The binder covered a largely helical surface of DNA primase from Roseobacteraceae, where nonpolar and aromatic side chains lay among a histidine and several charged residues.

Target sequence: MRYLIVTCLALLPGATLAANPDCEVMGGIVDKIVAERVEGTEMMAAMETVAADYTGDQERFVGTIPHLTDWVYNGLPEEHLTAEAGQAFATQCAAQ

Starting minibinder, 88 residues: SREDIDRLMSGIFFEMIILVLSGDLEAYVDYAVKAANGLKYVPEEYRELVRGFLMRVVSAYAWTVFRATGDKKLLEKLRKAYEYLEAQ

Modelled complex:
Amino acid sequence: MRYLIVTCLALLPGATLAANPDCEVMGGIVDKIVAERVEGTEMMAAMETVAADYTGDQERFVGTIPHLTDWVYNGLPEEHLTAEAGQAFATQCAAQ
Amino acid sequence: SREDIDRLMSGIFFEMIILVLSGDLEAYVDYAVKAANGLKYVPEEYRELVRGFLMRVVSAYAWTVFRATGDKKLLEKLRKAYEYLEAQ
């Protein structure tokens, strides 16, 4: 996970290309998780809190939450815990 | 090399995302087990790094499977994979 951070840094400044809708949703999930981590929420509690927002047509994204949470809590260095983290993820996700 | 290991872990991460979004929980769990069994092919100098990553991966899979269905067969596969990694 921490090595995705180096890749995400390389993408941040110039990433204006076509969006992937699923990647954009997951970028929003990342932003919610970052907010939880900044507030000092325990990782498991953050997962449950964020999961509560993904119902109906969005329920398919619930399974991505533990993977994204692990990345935010265990893969991102503190200098990258910013409001830009979700966009950085969405950009790298779309390049996949 | 370390660059190759980084690509491996990133590839596993994104494949997990693709599989869980597909809704095929059996394929998702089968991929987790396959990834865990692949630890033996990781060079010794990177093995602890990759092992720690894979143990967290399997735990995230378990949360997802438990929440979605609670399927005991799938959870048992993940438990065995975790124990394998723990023993390495």

All structures were computed and all binding effects were judged by a model's score for the interface, with nothing measured.

The binder's first helix lay against target Met26, Arg60, Phe61 and Thr64 and reached a patch around target Phe89. Its third helix ran past target Glu48, Pro66 and Asp70, and its first three helices all met target His67. Each design was made from, and compared with, the best one so far, called the reference. Swaps always refer to binder residues.

Design 1 carried p.Lys73Glu and scored level with the starting sequence. Neither side chain at this fourth-helix position made steady contact with the target, which probably explains why reversing the charge mattered so little.

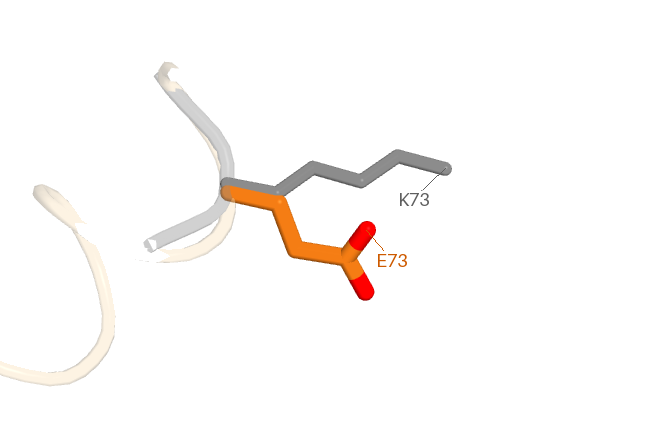
The p.Lys73Glu site, with the old side chain in gray and the new in orange; target residues, blue in other close-ups, are too distant to appear. Each close-up shows one of several predicted models, with close polar atoms joined by dashes; the description keeps to bonds found in a majority of the models.

With p.Tyr28Phe, design 2 was expected to be a weaker binder. Tyr28, on the binder's second helix, had rested against target His67 and hydrogen-bonded to it. Phenylalanine kept neither interaction, suggesting that the hydroxyl both supplied the bond and held the ring in place.

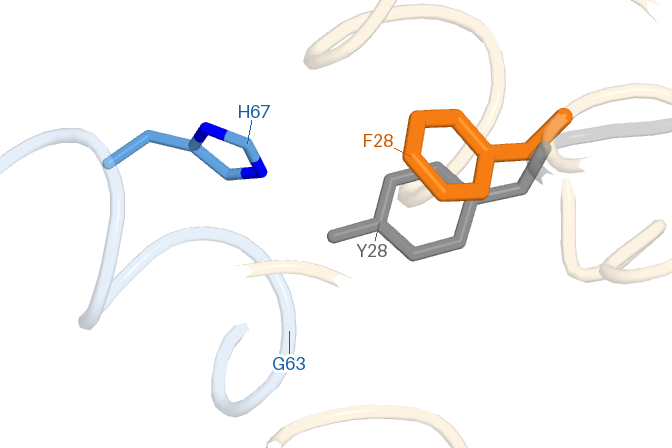
The p.Tyr28Phe swap beside target Gly63 and His67.

Design 3, p.Ile17Tyr, was inferior by the score. The first-helix isoleucine had touched target Met26 and Thr64, and tyrosine additionally reached target His67, Leu68 and Phe89. However, binder Phe13 lost its contact with target His67, so the larger ring may have crowded a neighbour in space better suited to a compact aliphatic group.

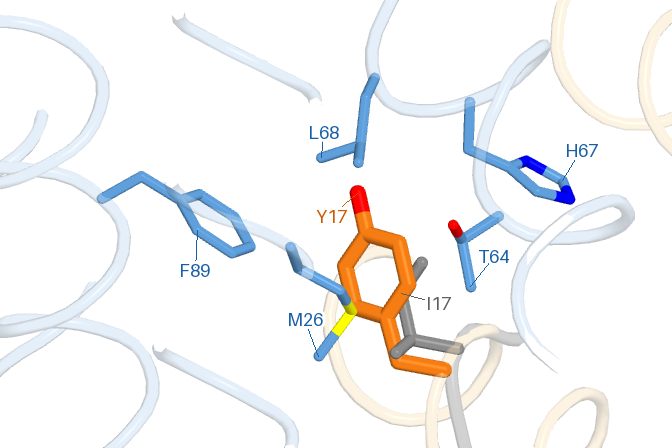
The p.Ile17Tyr swap among target Met26, Thr64, His67, Leu68 and Phe89.

In design 4, p.Val20Pro brought a predicted loss. Valine had covered target Gly63 and Thr64, whereas proline met only Gly63, and adjacent binder Leu21 parted from target Met26 and Arg60. Proline lacks the amide hydrogen needed for helical hydrogen bonding and may have distorted this end of the first helix.

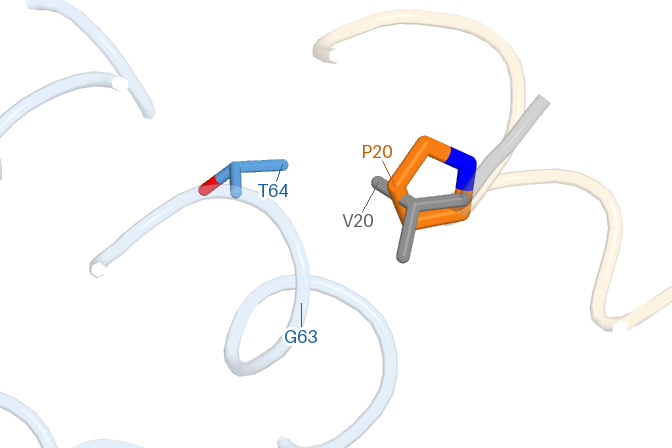
The p.Val20Pro swap opposite target Gly63 and Thr64.

Design 5 combined p.Ile18Arg with p.Phe66Ala and gave a large predicted gain, becoming the reference. Neither position, in the first and third helices respectively, touched the target steadily before or after, so the contacts did not explain the result. Removing hydrophobic bulk outside the interface may have suited the binder's own fold, but neither swap was tested alone. Both were carried forward.

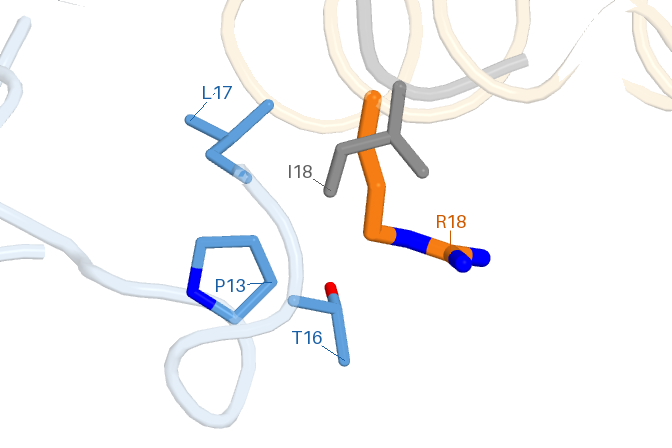
The p.Ile18Arg swap with target Pro13, Thr16 and Leu17.

Design 6 introduced p.Ala60Glu, left the score essentially unchanged and was not retained. Like alanine, the third-helix glutamate lay against target Pro66 and His67. It added a hydrogen bond to the histidine but placed a negative charge near target Asp70, and these effects may have cancelled.

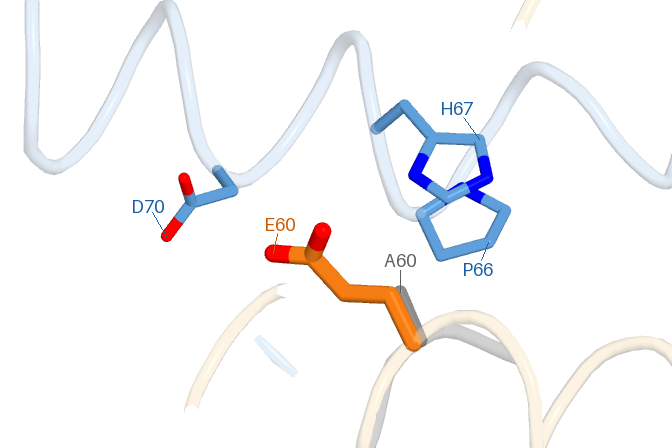
The p.Ala60Glu swap near target Pro66, His67 and Asp70.

The pair p.Arg56Asn and p.Arg67Leu made design 7 inferior by the score. These third-helix arginines had formed salt bridges with target Asp70 and Glu48, respectively. Asparagine only grazed its partner, leucine had no stable one, and the binder shifted, drawing its Ala60 away from target Pro66 and His67. Losing both charge pairs plausibly loosened the helix, although this design could not apportion the cost.

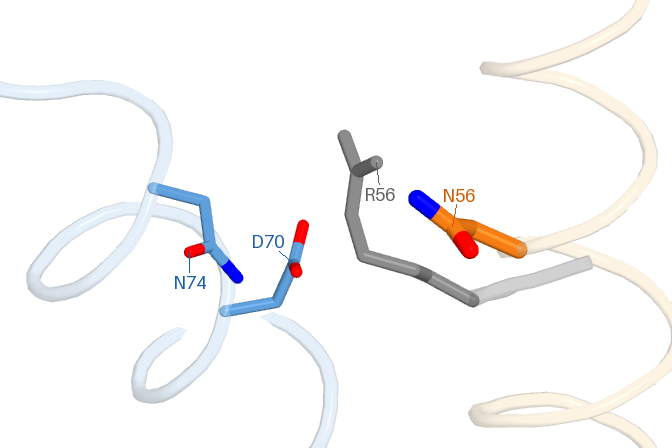
The p.Arg56Asn swap facing target Asp70 and Asn74.

Design 8, bearing p.Phe14Trp, was expected to be a stronger binder and became the reference. In design 5, this first-helix phenylalanine had contacted target Phe89, Cys93 and Gln96. Tryptophan kept those partners and also engaged target Gln92, probably because its broader ring covered the patch more fully.

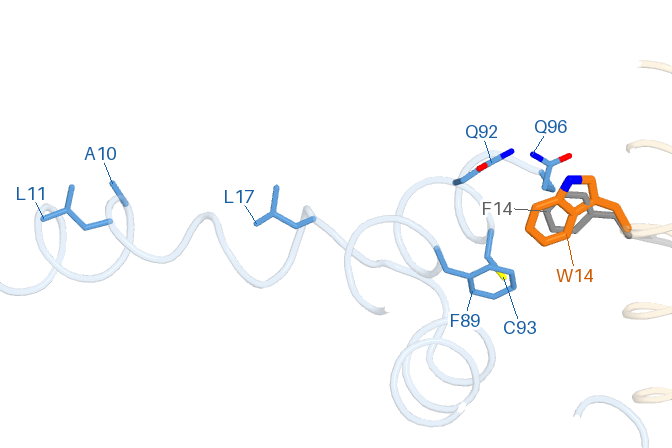
The p.Phe14Trp swap with nearby target residues, including Phe89, Gln92, Cys93 and Gln96.

In design 9, p.Leu21Trp produced a large predicted loss. The first-helix leucine had nestled among target Met26, Arg60, Phe61 and Thr64, with a backbone hydrogen bond to Arg60. Tryptophan lost that bond and lay instead against target Asp22, Met26 and Cys93, apparently too bulky for the original pocket.

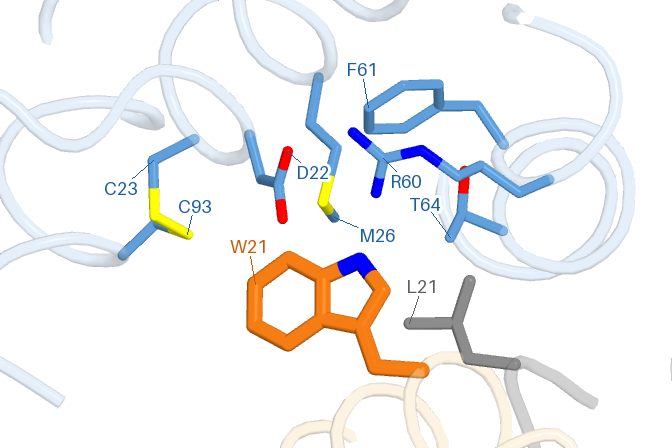
The p.Leu21Trp swap amid target residues including Asp22, Met26, Arg60, Phe61, Thr64 and Cys93.

Design 10 joined p.Phe13Tyr to p.Leu21Tyr and was far inferior by the score. Binder Phe13 had contacted target His67 and Phe89; its replacement left Phe89 and hydrogen-bonded to target Asp70 and the backbone of target Trp71. Binder Tyr21 touched only target Asp22 and Phe61, and binder Ile17 lost target Thr64. The new polar bonds seemingly could not repay the lost nonpolar packing.

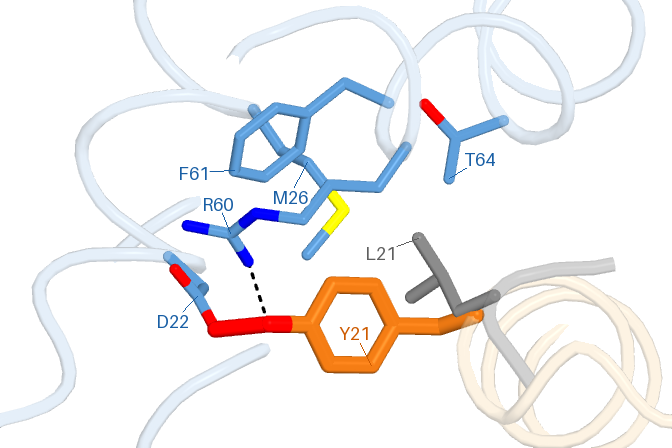
The p.Leu21Tyr swap with target Asp22, Met26, Arg60, Phe61 and Thr64.

With p.Phe13Arg and p.Leu21Val, design 11 was expected to be a much weaker binder. Arginine gave up target His67 and Phe89 for contact with target Trp71 and a salt bridge to target Asp70. Valine merely brushed the pocket that leucine had filled, and binder Ile17 again lost target Thr64. Valine was probably too short, though either swap could have driven the loss.

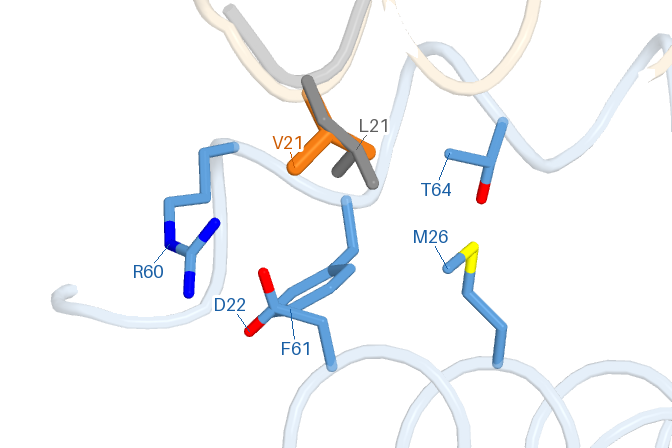
The p.Leu21Val swap with target Asp22, Met26, Arg60, Phe61 and Thr64.

Design 12 carried p.Tyr61Phe and p.Arg67Met and was comparable to the reference, which stayed in place. The third-helix ring still met target His67 without its hydroxyl, while methionine forfeited the salt bridge to target Glu48. Unless the swaps offset each other, that bridge was dispensable, which points tentatively to binder Arg56 as the greater loss in design 7.

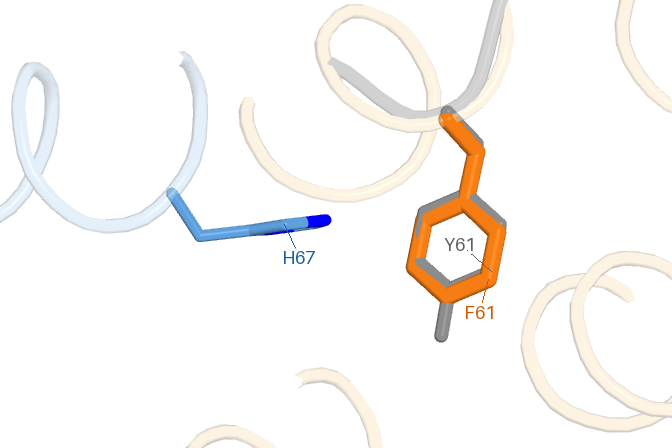
The p.Tyr61Phe swap next to target His67.

For design 13, p.Trp14Gln resulted in a predicted loss. Glutamine hydrogen-bonded to target Gln96 but no longer reached target Phe89, Gln92 or Cys93. Together with design 8, this suggested that broad aromatic coverage was worth more here than a polar bond.

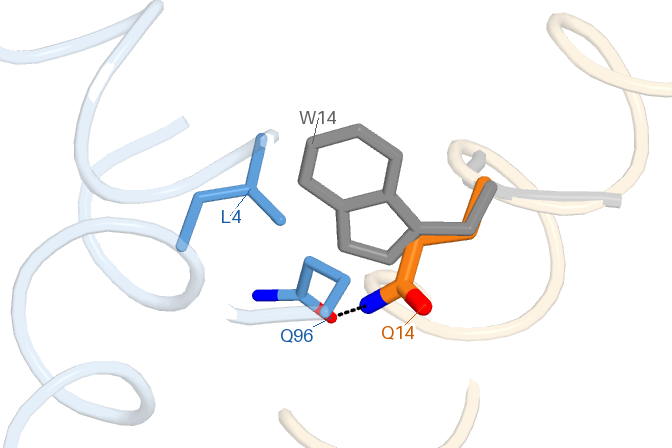
The p.Trp14Gln swap with target Leu4 and Gln96, the old binder overlaid on the new pose.

Design 14 paired p.Trp14Gln with p.Leu21Tyr and scored far below the reference. It removed the tryptophan from the patch around target Phe89 and the leucine from the pocket beside target Phe61. The model could not place this binder reliably, so no new contacts could be interpreted, but weakening both anchors was a plausible cause.

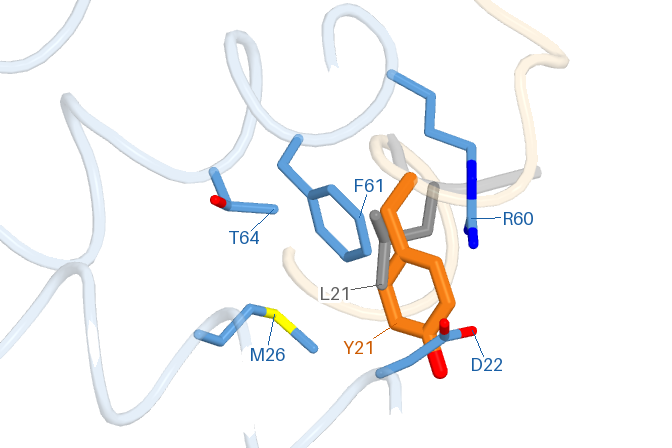
The p.Leu21Tyr swap in design 14, with target Asp22, Met26, Arg60, Phe61 and Thr64.

In design 15, p.Val20Gln and p.Ala60Leu together gave a large predicted loss. Glutamine kept target Gly63 but lost Thr64, while leucine left target His67 and lay against target Met43, Met47, Pro66 and Asp70. The binder's own Thr64 also lost its hydrogen bond to the backbone of target Gly63. One or both larger side chains may have prevented the helices from approaching closely.

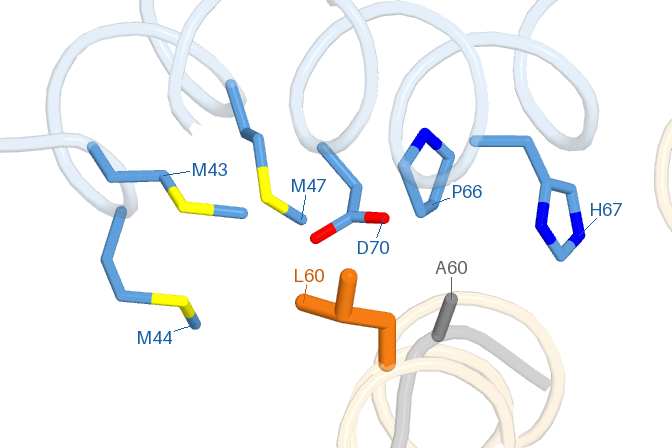
The p.Ala60Leu swap among target Met43, Met44, Met47, Pro66, His67 and Asp70.

Design 16, p.Leu21Glu, was expected to bind far more weakly. Glutamate lost the leucine's pocket contacts and backbone hydrogen bond, and its carboxylate lay near target Asp22. Charge repulsion probably compounded the loss of hydrophobic packing.

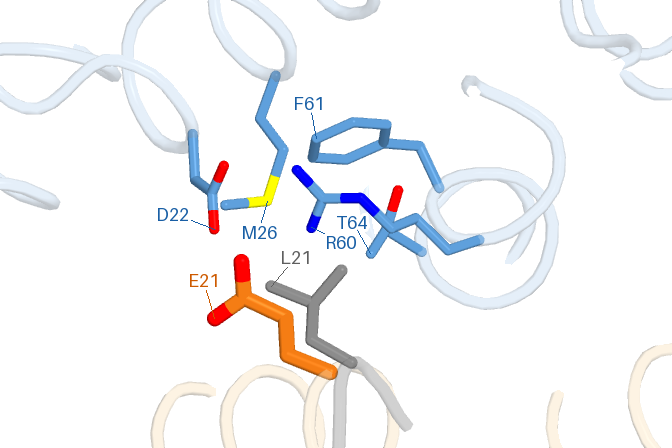
The p.Leu21Glu swap with target Asp22, Met26, Arg60, Phe61 and Thr64.

Design 17 introduced p.Tyr61Ala, was superior by the score and became the reference. Tyrosine had leaned on target His67, which alanine scarcely reached, so the contacts alone did not account for the gain. Since phenylalanine had made no evident difference in design 12, removing the ring altogether may have eased crowding around the histidine.

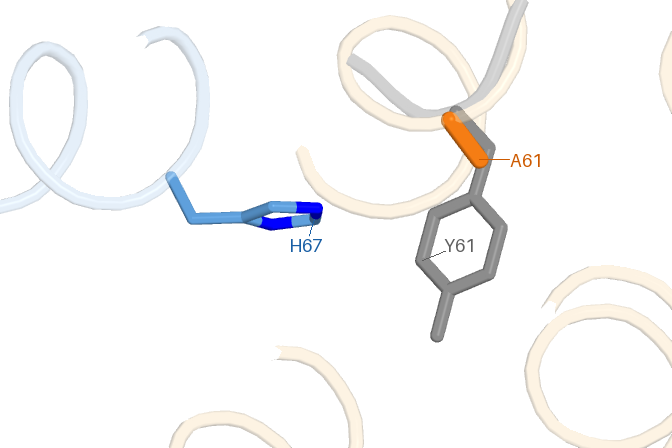
The p.Tyr61Ala swap next to target His67.

Design 17 was the best overall and far superior to the start by the score. It carried p.Phe14Trp, p.Ile18Arg, p.Tyr61Ala and p.Phe66Ala, and its interface was predicted with confidence.

Final sequence: SREDIDRLMSGIFWEMIRLVLSGDLEAYVDYAVKAANGLKYVPEEYRELVRGFLMRVVSAAAWTVARATGDKKLLEKLRKAYEYLEAQ

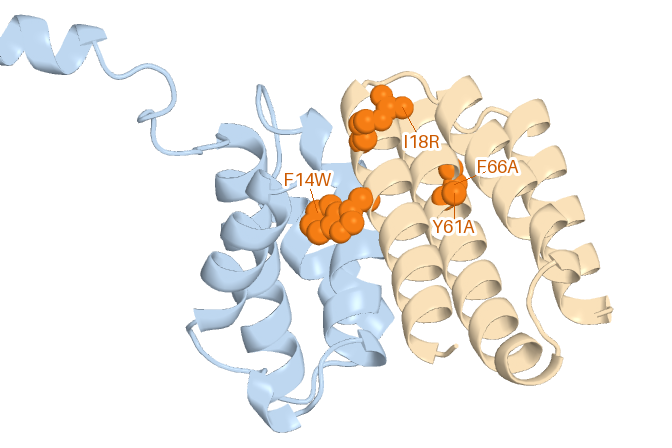
The final complex, with the target in pale blue, the binder in pale orange and side chains that differ from the start as orange spheres.

Overall, the predictions favored a closely fitted nonpolar face on the binder's first helix. This meant leucine at position 21 for the pocket of target Met26, Arg60, Phe61 and Thr64, tryptophan at 14 for the patch around target Phe89, and compact aliphatic residues at 17 and 20. Binder Phe13 completed the face, although it was never varied alone. Around target His67, they favored a hydrogen-bonding tyrosine at binder position 28 and alanine at 61, with alanine sufficient at 60. Binder Arg56, paired with target Asp70, appeared more important than binder Arg67, and binder Arg18 and Ala66 were favored as a pair without steady target contact. Binder Met16, Trp63 and Thr64 also lined the interface but went untested. The predictions disfavored bulky aromatic or acidic residues at binder position 21, tyrosine at 17, proline at 20, and polar bonds gained at the expense of nonpolar packing.